The target is a putative bacterial pterin-4-alpha-carbinolamine dehydratase.

Target sequence: MNLMELASKKCIPCSTDATPMAREEAEKLVRALNGWSPAEFNGILKLQKDFIFKNFKEAIAFTNKVADIAEAEGHHPNIRIHKWNHVEIENFTHKINGLSENDFILAAKIDSITRSESTNTSE

Starting nanobody, numbered sequentially along the chain: EVQLVESGGGLVQAGGSLRLFCAASGFTVSDYNMAWLRQAPGKRREWVALILPVGITLYADSVKDRFTISRDNAKNTVSLQMNSLKPEDTAIYFCARVEPTGSLLWGQGTQVTVSS

Here is the predicted structure of the unmutated complex.
Amino acid sequence: MNLMELASKKCIPCSTDATPMAREEAEKLVRALNGWSPAEFNGILKLQKDFIFKNFKEAIAFTNKVADIAEAEGHHPNIRIHKWNHVEIENFTHKINGLSENDFILAAKIDSITRSESTNTSE
Amino acid sequence: EVQLVESGGGLVQAGGSLRLFCAASGFTVSDYNMAWLRQAPGKRREWVALILPVGITLYADSVKDRFTISRDNAKNTVSLQMNSLKPEDTAIYFCARVEPTGSLLWGQGTQVTVSS
Repeated sequence: MNLMELASKKCIPCSTDATPMAREEAEKLVRALNGWSPAEFNGILKLQKDFIFKNFKEAIAFTNKVADIAEAEGHHPNIRIHKWNHVEIENFTHKINGLSENDFILAAKIDSITRSESTNTSE
Repeated sequence: EVQLVESGGGLVQAGGSLRLFCAASGFTVSDYNMAWLRQAPGKRREWVALILPVGITLYADSVKDRFTISRDNAKNTVSLQMNSLKPEDTAIYFCARVEPTGSLLWGQGTQVTVSS
């Protein structure tokens, strides 16, 4: 599965019976992404990436685009702006206290923001 | 009734440009992930370009900086501007609506042939 295939999907609500994705499977899906890492806190596996921008205004603009995606998908990340020009994104599925395919779909769409900002790309 | 109809294909010399159009009916293009895919003879279908409801676009590495996906909400169309065309761009090009499950609803396709 590649980045475009993931980004083309839509987040679908998980059932309460679903189980969290194993780290091995998460690491396979991470290969379709750029610079995301599985990270564990208190037994909960999450998907994290830190984005770096030229300045604070660009970090804010990126964050607003992430918000638009998250609202459209009905799946929301944790977002932390830090070091004035960094945005850390953290995805996980709260209902299952772990990772689902939705977290990877969201990550792929977020990655698309920075890839679409090449010098020859417009919306 | 949901329909996608591609047009604008044809024969063009290498280095040339072509613009494809996808007319959609029965739904609003800005509500869906919309894509262009292509299939060359003897090859598997591949993703070319994607546009999200929020307007963000994504491209295959092989076409980045040469192709531009866009949409016209007033006409309910998606288009693909193809510049600096190469013989390897020769394929049937399909407009697709991406269903929430990830499956694709296809148009009939339009042939693009790039001569050397």

All structures and binding outcomes here are predictions, with no experimental measurements behind them.

## Mutant 1

Problem: In the binder, CDR3 residue P100 rests against target K10, while G102 grazes target K9 and CDR2 residue T57 grazes target S112 and S116. What does T57E/P100W/G102D do?

Solution: The mutant is predicted to bind much more weakly than the starting nanobody, which remains the working design. No reliable complex emerges. Replacing proline and glycine may reshape CDR3, but the three effects cannot be separated.

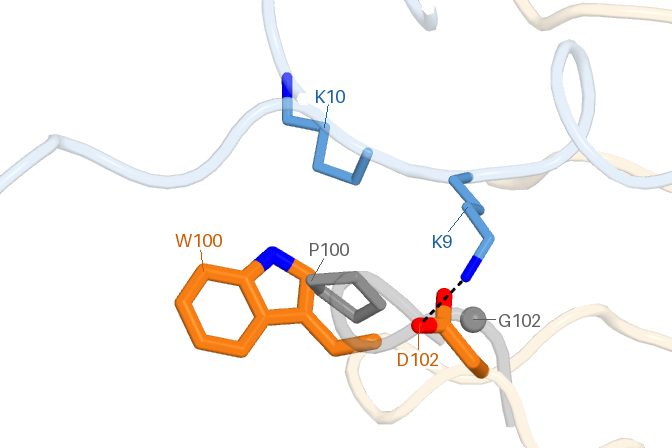
P100W and G102D near target K9 and K10, with old side chains gray, new ones orange and target residues blue. Each close-up shows one of several predicted models, with close polar atoms joined by dashes; a bond that most other predictions lack is treated as absent in the text.

## Mutant 2

Problem: Binder I56 lies against target I69 and S112, T101 brushes target I12, and G55 has no steady partner. How does G55K/I56H/T101W fare?

Solution: The calculation disfavors it, and its placement is uncertain. Polar histidine may suit the surface at target I69 poorly, though either other mutation could be responsible.

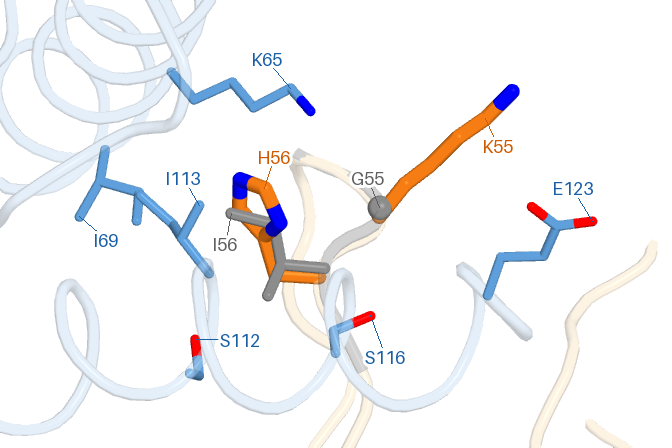
I56H and G55K, with target K65, I69, S112 and I113.

## Mutant 3

Problem: In CDR1, binder N33 hydrogen-bonds to the backbone of target S8 and K9. In CDR2, L52 leans on target K109. What follows from N33Q/L52W?

Solution: Predicted affinity is lower, and the binding arrangement is unresolved. Both replacements are larger, so they may crowd the interface or displace the hydrogen-bonding amide.

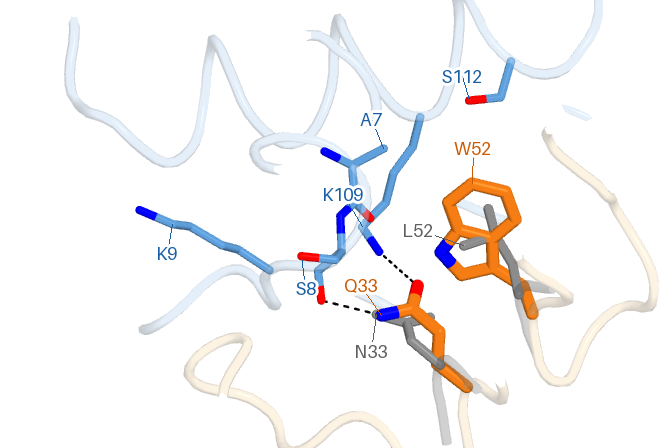
N33Q and L52W, with target S8, K9 and K109.

## Mutant 4

Problem: In CDR2, binder L50 touches target A7 and S8, L58 touches target L3, M4, S112 and R115, and G55 has no regular contact. What is expected of L50D/G55N/L58Y?

Solution: By the model, it is far less likely to bind, and no dependable structure results. Burying a charge at position 50 and adding a ring at 58 are both plausible costs.

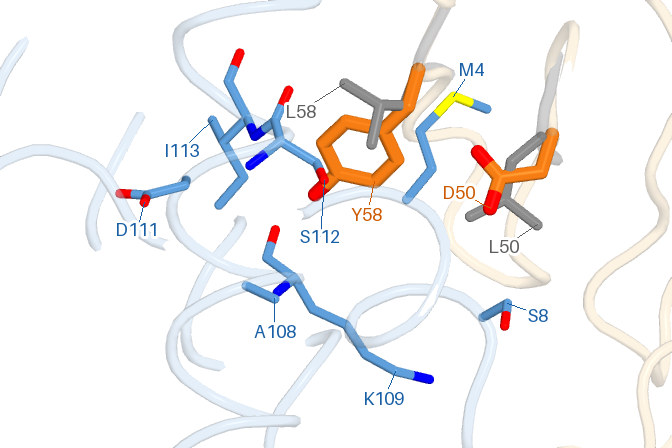
L58Y and L50D overlaid on the earlier design's pose, with target M4, S8 and S112.

## Mutant 5

Problem: Binder L58 contacts target L3, M4, S112 and R115, and P100 contacts target K10. How does L58I/P100F compare with the working design?

Solution: It is predicted to bind more weakly. Without a trustworthy complex, this result alone cannot say which mutation is responsible.

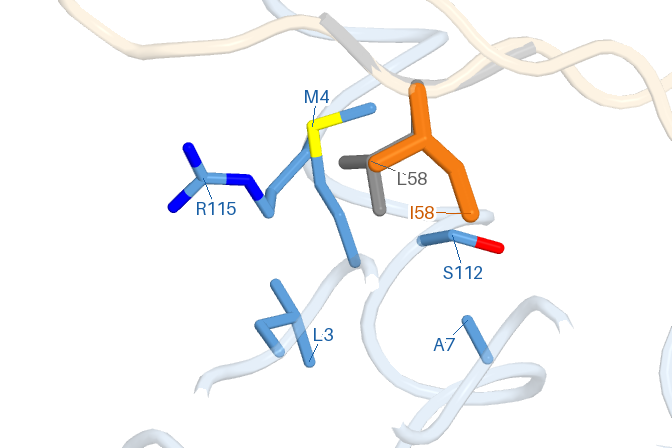
L58I, with target L3, M4, S112 and R115.

## Mutant 6

Problem: What does L58I do alone, replacing the binder leucine that meets target L3, M4, S112 and R115?

Solution: It is predicted to be neutral, and the working design stays unchanged. I58 keeps target M4 and S112 but loses L3 and R115, suggesting that the latter two contacts are dispensable. It also points to P100F as the likely liability in mutant 5.

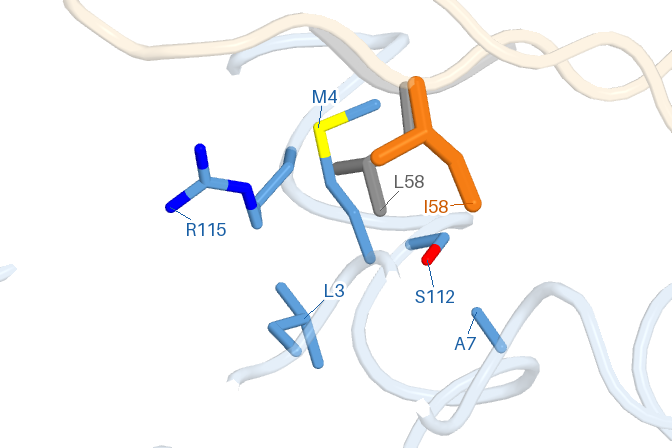
L58I, with target L3, M4, A7, S112 and R115.

## Mutant 7

Problem: Binder N33 bonds to the target backbone at S8 and K9, whereas G55 has no lasting partner. What is the effect of N33Y/G55R?

Solution: The pair is predicted to be deleterious, with no clear docking position. Tyrosine probably cannot reproduce asparagine's short-reach hydrogen bonds, though losing glycine's flexibility may also matter.

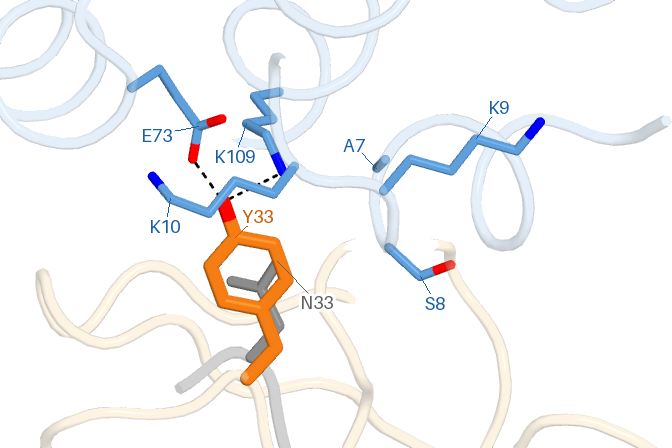
N33Y, with target S8, K9, K10 and K109.

## Mutant 8

Problem: L58F puts an aromatic ring where the binder's leucine meets target L3, M4, S112 and R115. What happens?

Solution: Predicted affinity is lower, and the model cannot place the binder with confidence. Since isoleucine is tolerated and phenylalanine is also hydrophobic, size or shape is the likely difficulty. This site between helical target residues M4 and S112 seems to prefer a compact aliphatic group.

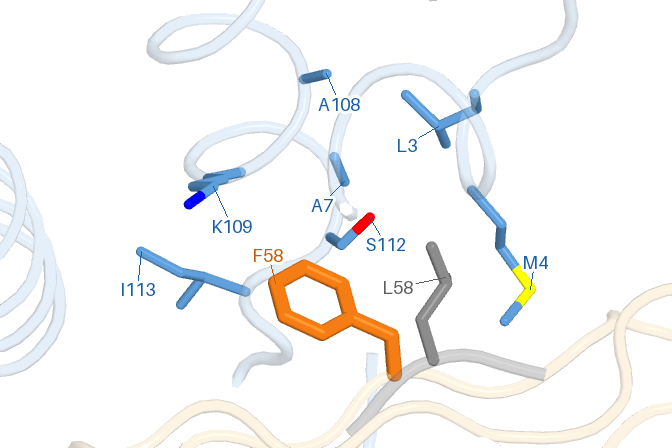
L58F, with target L3, M4, A7 and S112.

## Mutant 9

Problem: N33Q/L58Y alters the binder's hydrogen bonds to target S8 and K9 along with its contact around target M4 and S112. What is the result?

Solution: The calculation strongly disfavors it and settles on no convincing complex. This fits a poor tolerance for rings at position 58, although the longer amide at 33 may contribute.

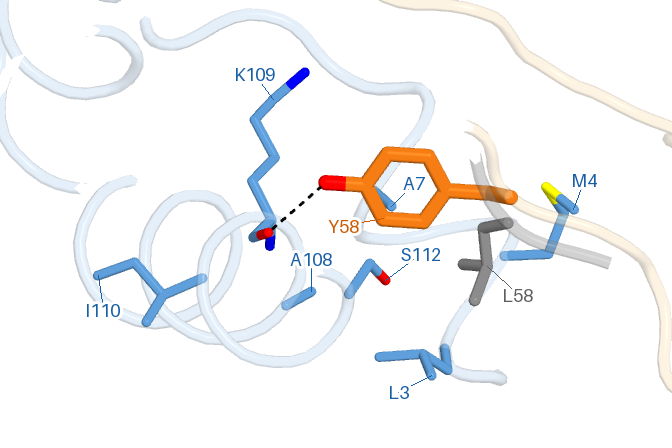
L58Y, with target L3, M4, A7 and S112.

## Mutant 10

Problem: Binder N33 engages the backbone of target S8 and K9, and I56 covers target I69 and S112. How does N33D/I56H perform?

Solution: Much weaker binding is predicted, and the geometry is uncertain. Aspartate keeps asparagine's shape but cannot donate a side-chain hydrogen bond, while histidine makes a hydrophobic contact more polar. Either could matter.

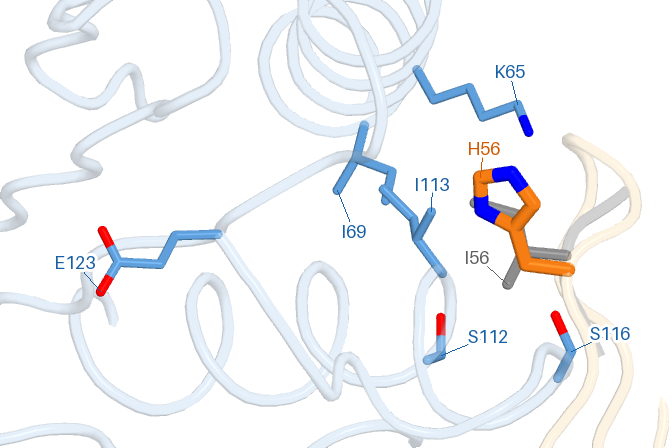
I56H, with target K65, I69, S112 and I113.

## Mutant 11

Problem: Binder V54 sits against target D68, T57 skims target S112 and S116, and N33 bonds to target S8 and K9. What does N33I/V54S/T57A do?

Solution: The model rates it far less likely to bind and offers no reliable arrangement. Isoleucine's side chain cannot hydrogen-bond, and the other two mutations reduce contact surface, but their shares are unknown.

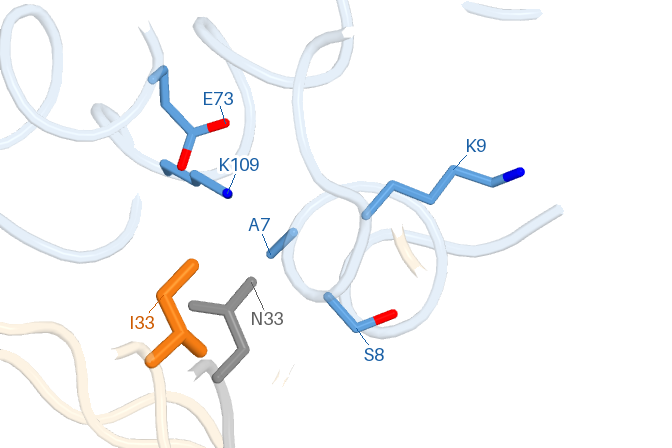
N33I, with target A7, S8, K9 and K109.

## Mutant 12

Problem: Binder Y59 in CDR2 only grazes target M4, as T101 in CDR3 does target I12. What comes of Y59L/T101R?

Solution: It is predicted to bind more tightly and becomes the working design. L59 makes a backbone hydrogen bond to target R115, and R101 settles against target I12, perhaps through the long nonpolar stem of arginine. Either or both may supply the gain.

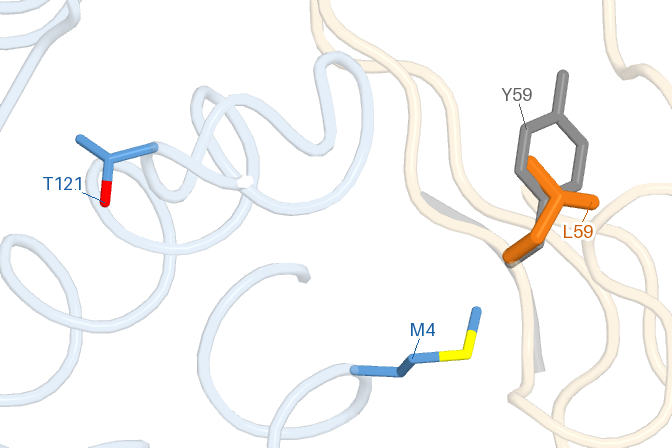
Y59L, with target M4 and T121.

## Mutant 13

Problem: In the new working design, binder V54 lightly touches target D68, I69 and A72. What does the extra carbon of V54I change?

Solution: Predicted affinity is essentially unchanged, so the mutation is not kept here. I54 now rests on target I69, a reasonable hydrophobic match that apparently adds little by itself.

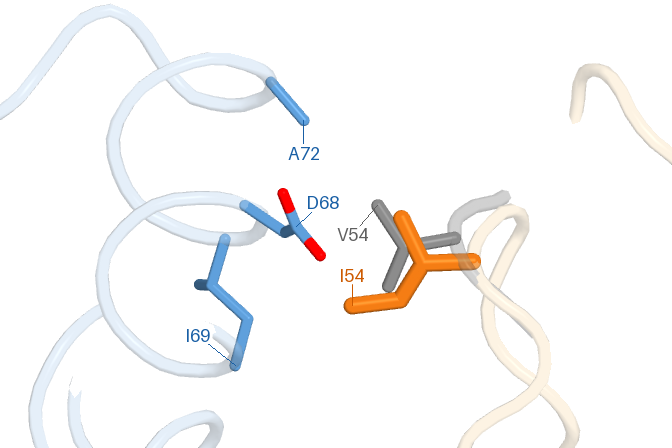
V54I, with target D68, I69 and A72.

## Mutant 14

Problem: Binder N33 now lies against target S8 and hydrogen-bonds to its backbone, while L52 meets target K109. How does N33G/L52T fare?

Solution: The calculation disfavors it, leaving the complex poorly defined. Glycine removes the bonding side chain, and threonine offers less surface to the lysine's hydrocarbon stem. With mutant 3, this suggests that the pair tolerates neither enlargement nor trimming well.

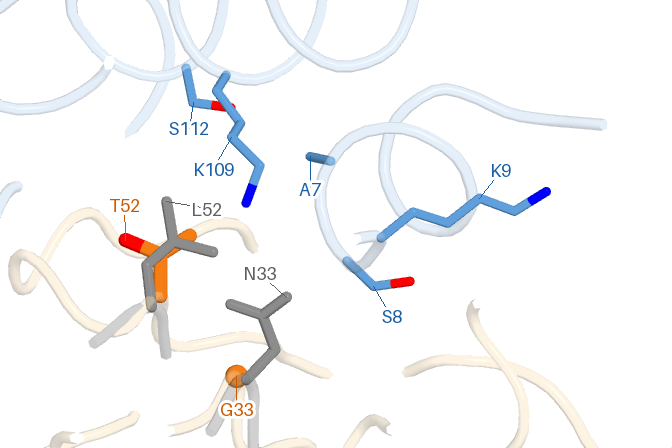
N33G and L52T, with target S8, K9 and K109.

## Mutant 15

Problem: Binder L50 contacts target A7 and S8. P100 rests on target K10 and shares a backbone-to-backbone hydrogen bond with it. What about L50V/P100R?

Solution: This combination is predicted to be strongly deleterious, and no firm placement is found. Valine may fall short of the target helix. Losing proline may also loosen CDR3, an explanation that would cover the tryptophan and phenylalanine mutants too.

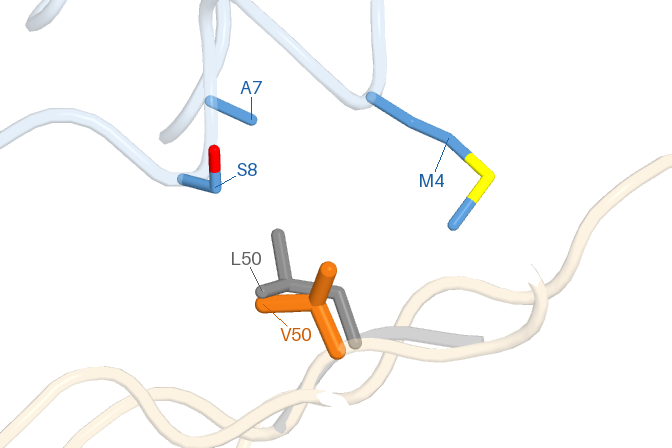
L50V, with target M4, A7 and S8.

## Mutant 16

Problem: Binder V54 brushes target D68, I69 and A72; I56 touches target I69, S112 and I113; and L58 touches target L3, M4, S112 and R115. What does V54I/I56M/L58I do?

Solution: Predicted affinity is much higher, and all three mutations enter the working design. I54 meets target I69, M56 keeps the same partners, and I58 retains target M4 and S112. The contacts alone do not explain so large a gain. V54I and L58I were each neutral in the earlier predictions, so flexible methionine may fit better, or the three may cooperate; I56M is not tested alone.

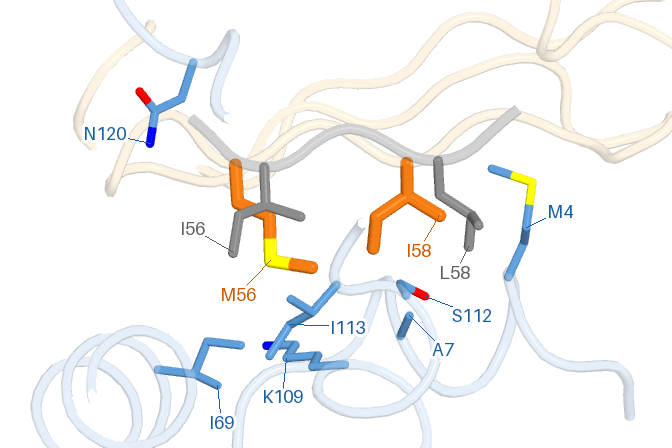
I56M and L58I, with target M4, I69, S112 and I113.

## Mutant 17

Problem: Binder N33 hydrogen-bonds to the backbone of target S8, and M56 spans target I69, S112 and I113. What is the effect of N33D/M56L?

Solution: The mutant is predicted to bind more weakly and is set aside. D33 forms salt bridges with target K10 and K109, but loses the backbone bond and sits near the like charge of target E73. L56 no longer reaches target I69. Elsewhere, binder I54 and V98 gain target D68 and K10 respectively, while binder W47, L50 and L52 lose target E5, S8 and K109. The salt bridges apparently do not repay these disruptions.

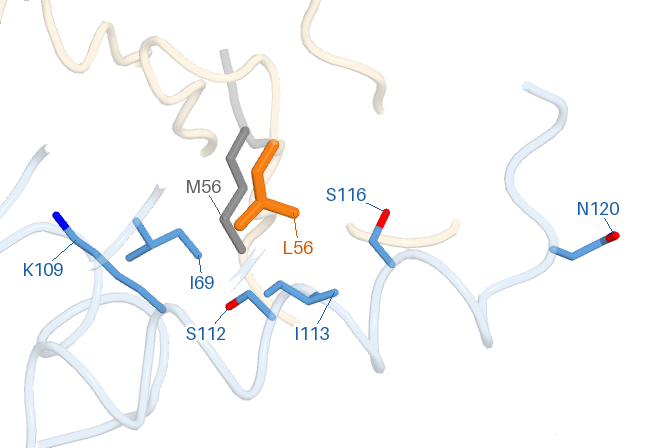
M56L, with target I69, K109, S112 and I113.

## Mutant 18

Problem: Binder P53, in CDR2, makes no consistent contact with the target. How does P53T fare?

Solution: The calculation favors it, and it joins the working design. T53 has no steady partner either, so contacts do not explain the gain. Removing proline's constraint may let neighboring L52, I54 and M56 sit better.

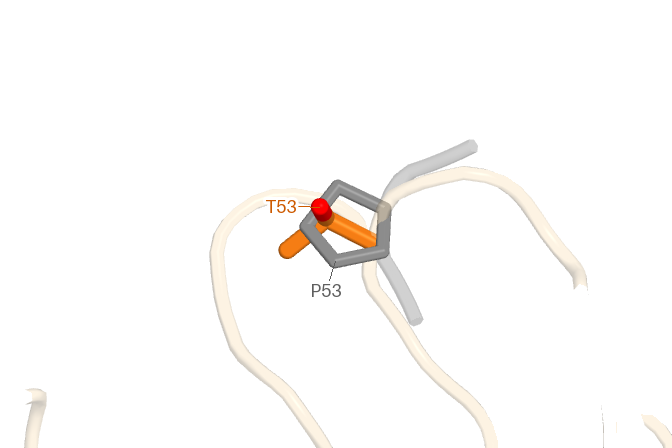
P53T, with no target residue close enough to draw.

## The resulting design

Mutant 18 is the best design overall, carrying P53T/V54I/I56M/L58I/Y59L/T101R. It is predicted to bind much more tightly than the starting nanobody, with a confidently modelled interface.

Final sequence: EVQLVESGGGLVQAGGSLRLFCAASGFTVSDYNMAWLRQAPGKRREWVALILTIGMTILADSVKDRFTISRDNAKNTVSLQMNSLKPEDTAIYFCARVEPRGSLLWGQGTQVTVSS

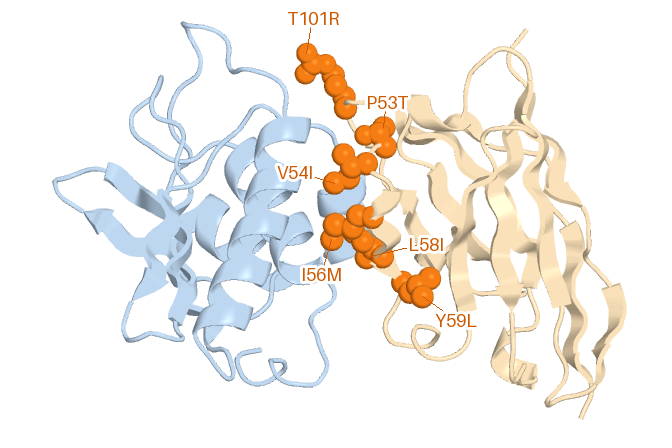
The final complex, with the target pale blue, the binder pale orange and mutated side chains as orange spheres.

## What the target wants

The predictions favor a largely hydrophobic binder surface laid across the target's helices. Framework W47 covers target M4, E5 and S8, with L50 on target A7 and S8 and V98 on target S8. Medium-sized aliphatic side chains in CDR2 carry the rest: L52 on target K109, I54 on target I69, M56 across target I69, S112 and I113, and I58 on target M4 and S112. Just off this surface, threonine is favored over proline at binder position 53.

The calculations also favor keeping two hydrogen bonds to the target backbone, from the small, neutral amide of binder N33 to target S8 and from the backbone of binder P100 to target K10. Beside them, binder R101 lies on target loop residue I12, though its benefit is not separated from that of L59.

The clearest thing to avoid is an aromatic ring at binder position 58. Mutants that replace N33, L50, L52 or P100, or put histidine at 56, are also consistently disfavored, although each carries other mutations. Even near the target's lysines, the predictions favor preserving close packing and backbone hydrogen bonds over trading them for salt bridges.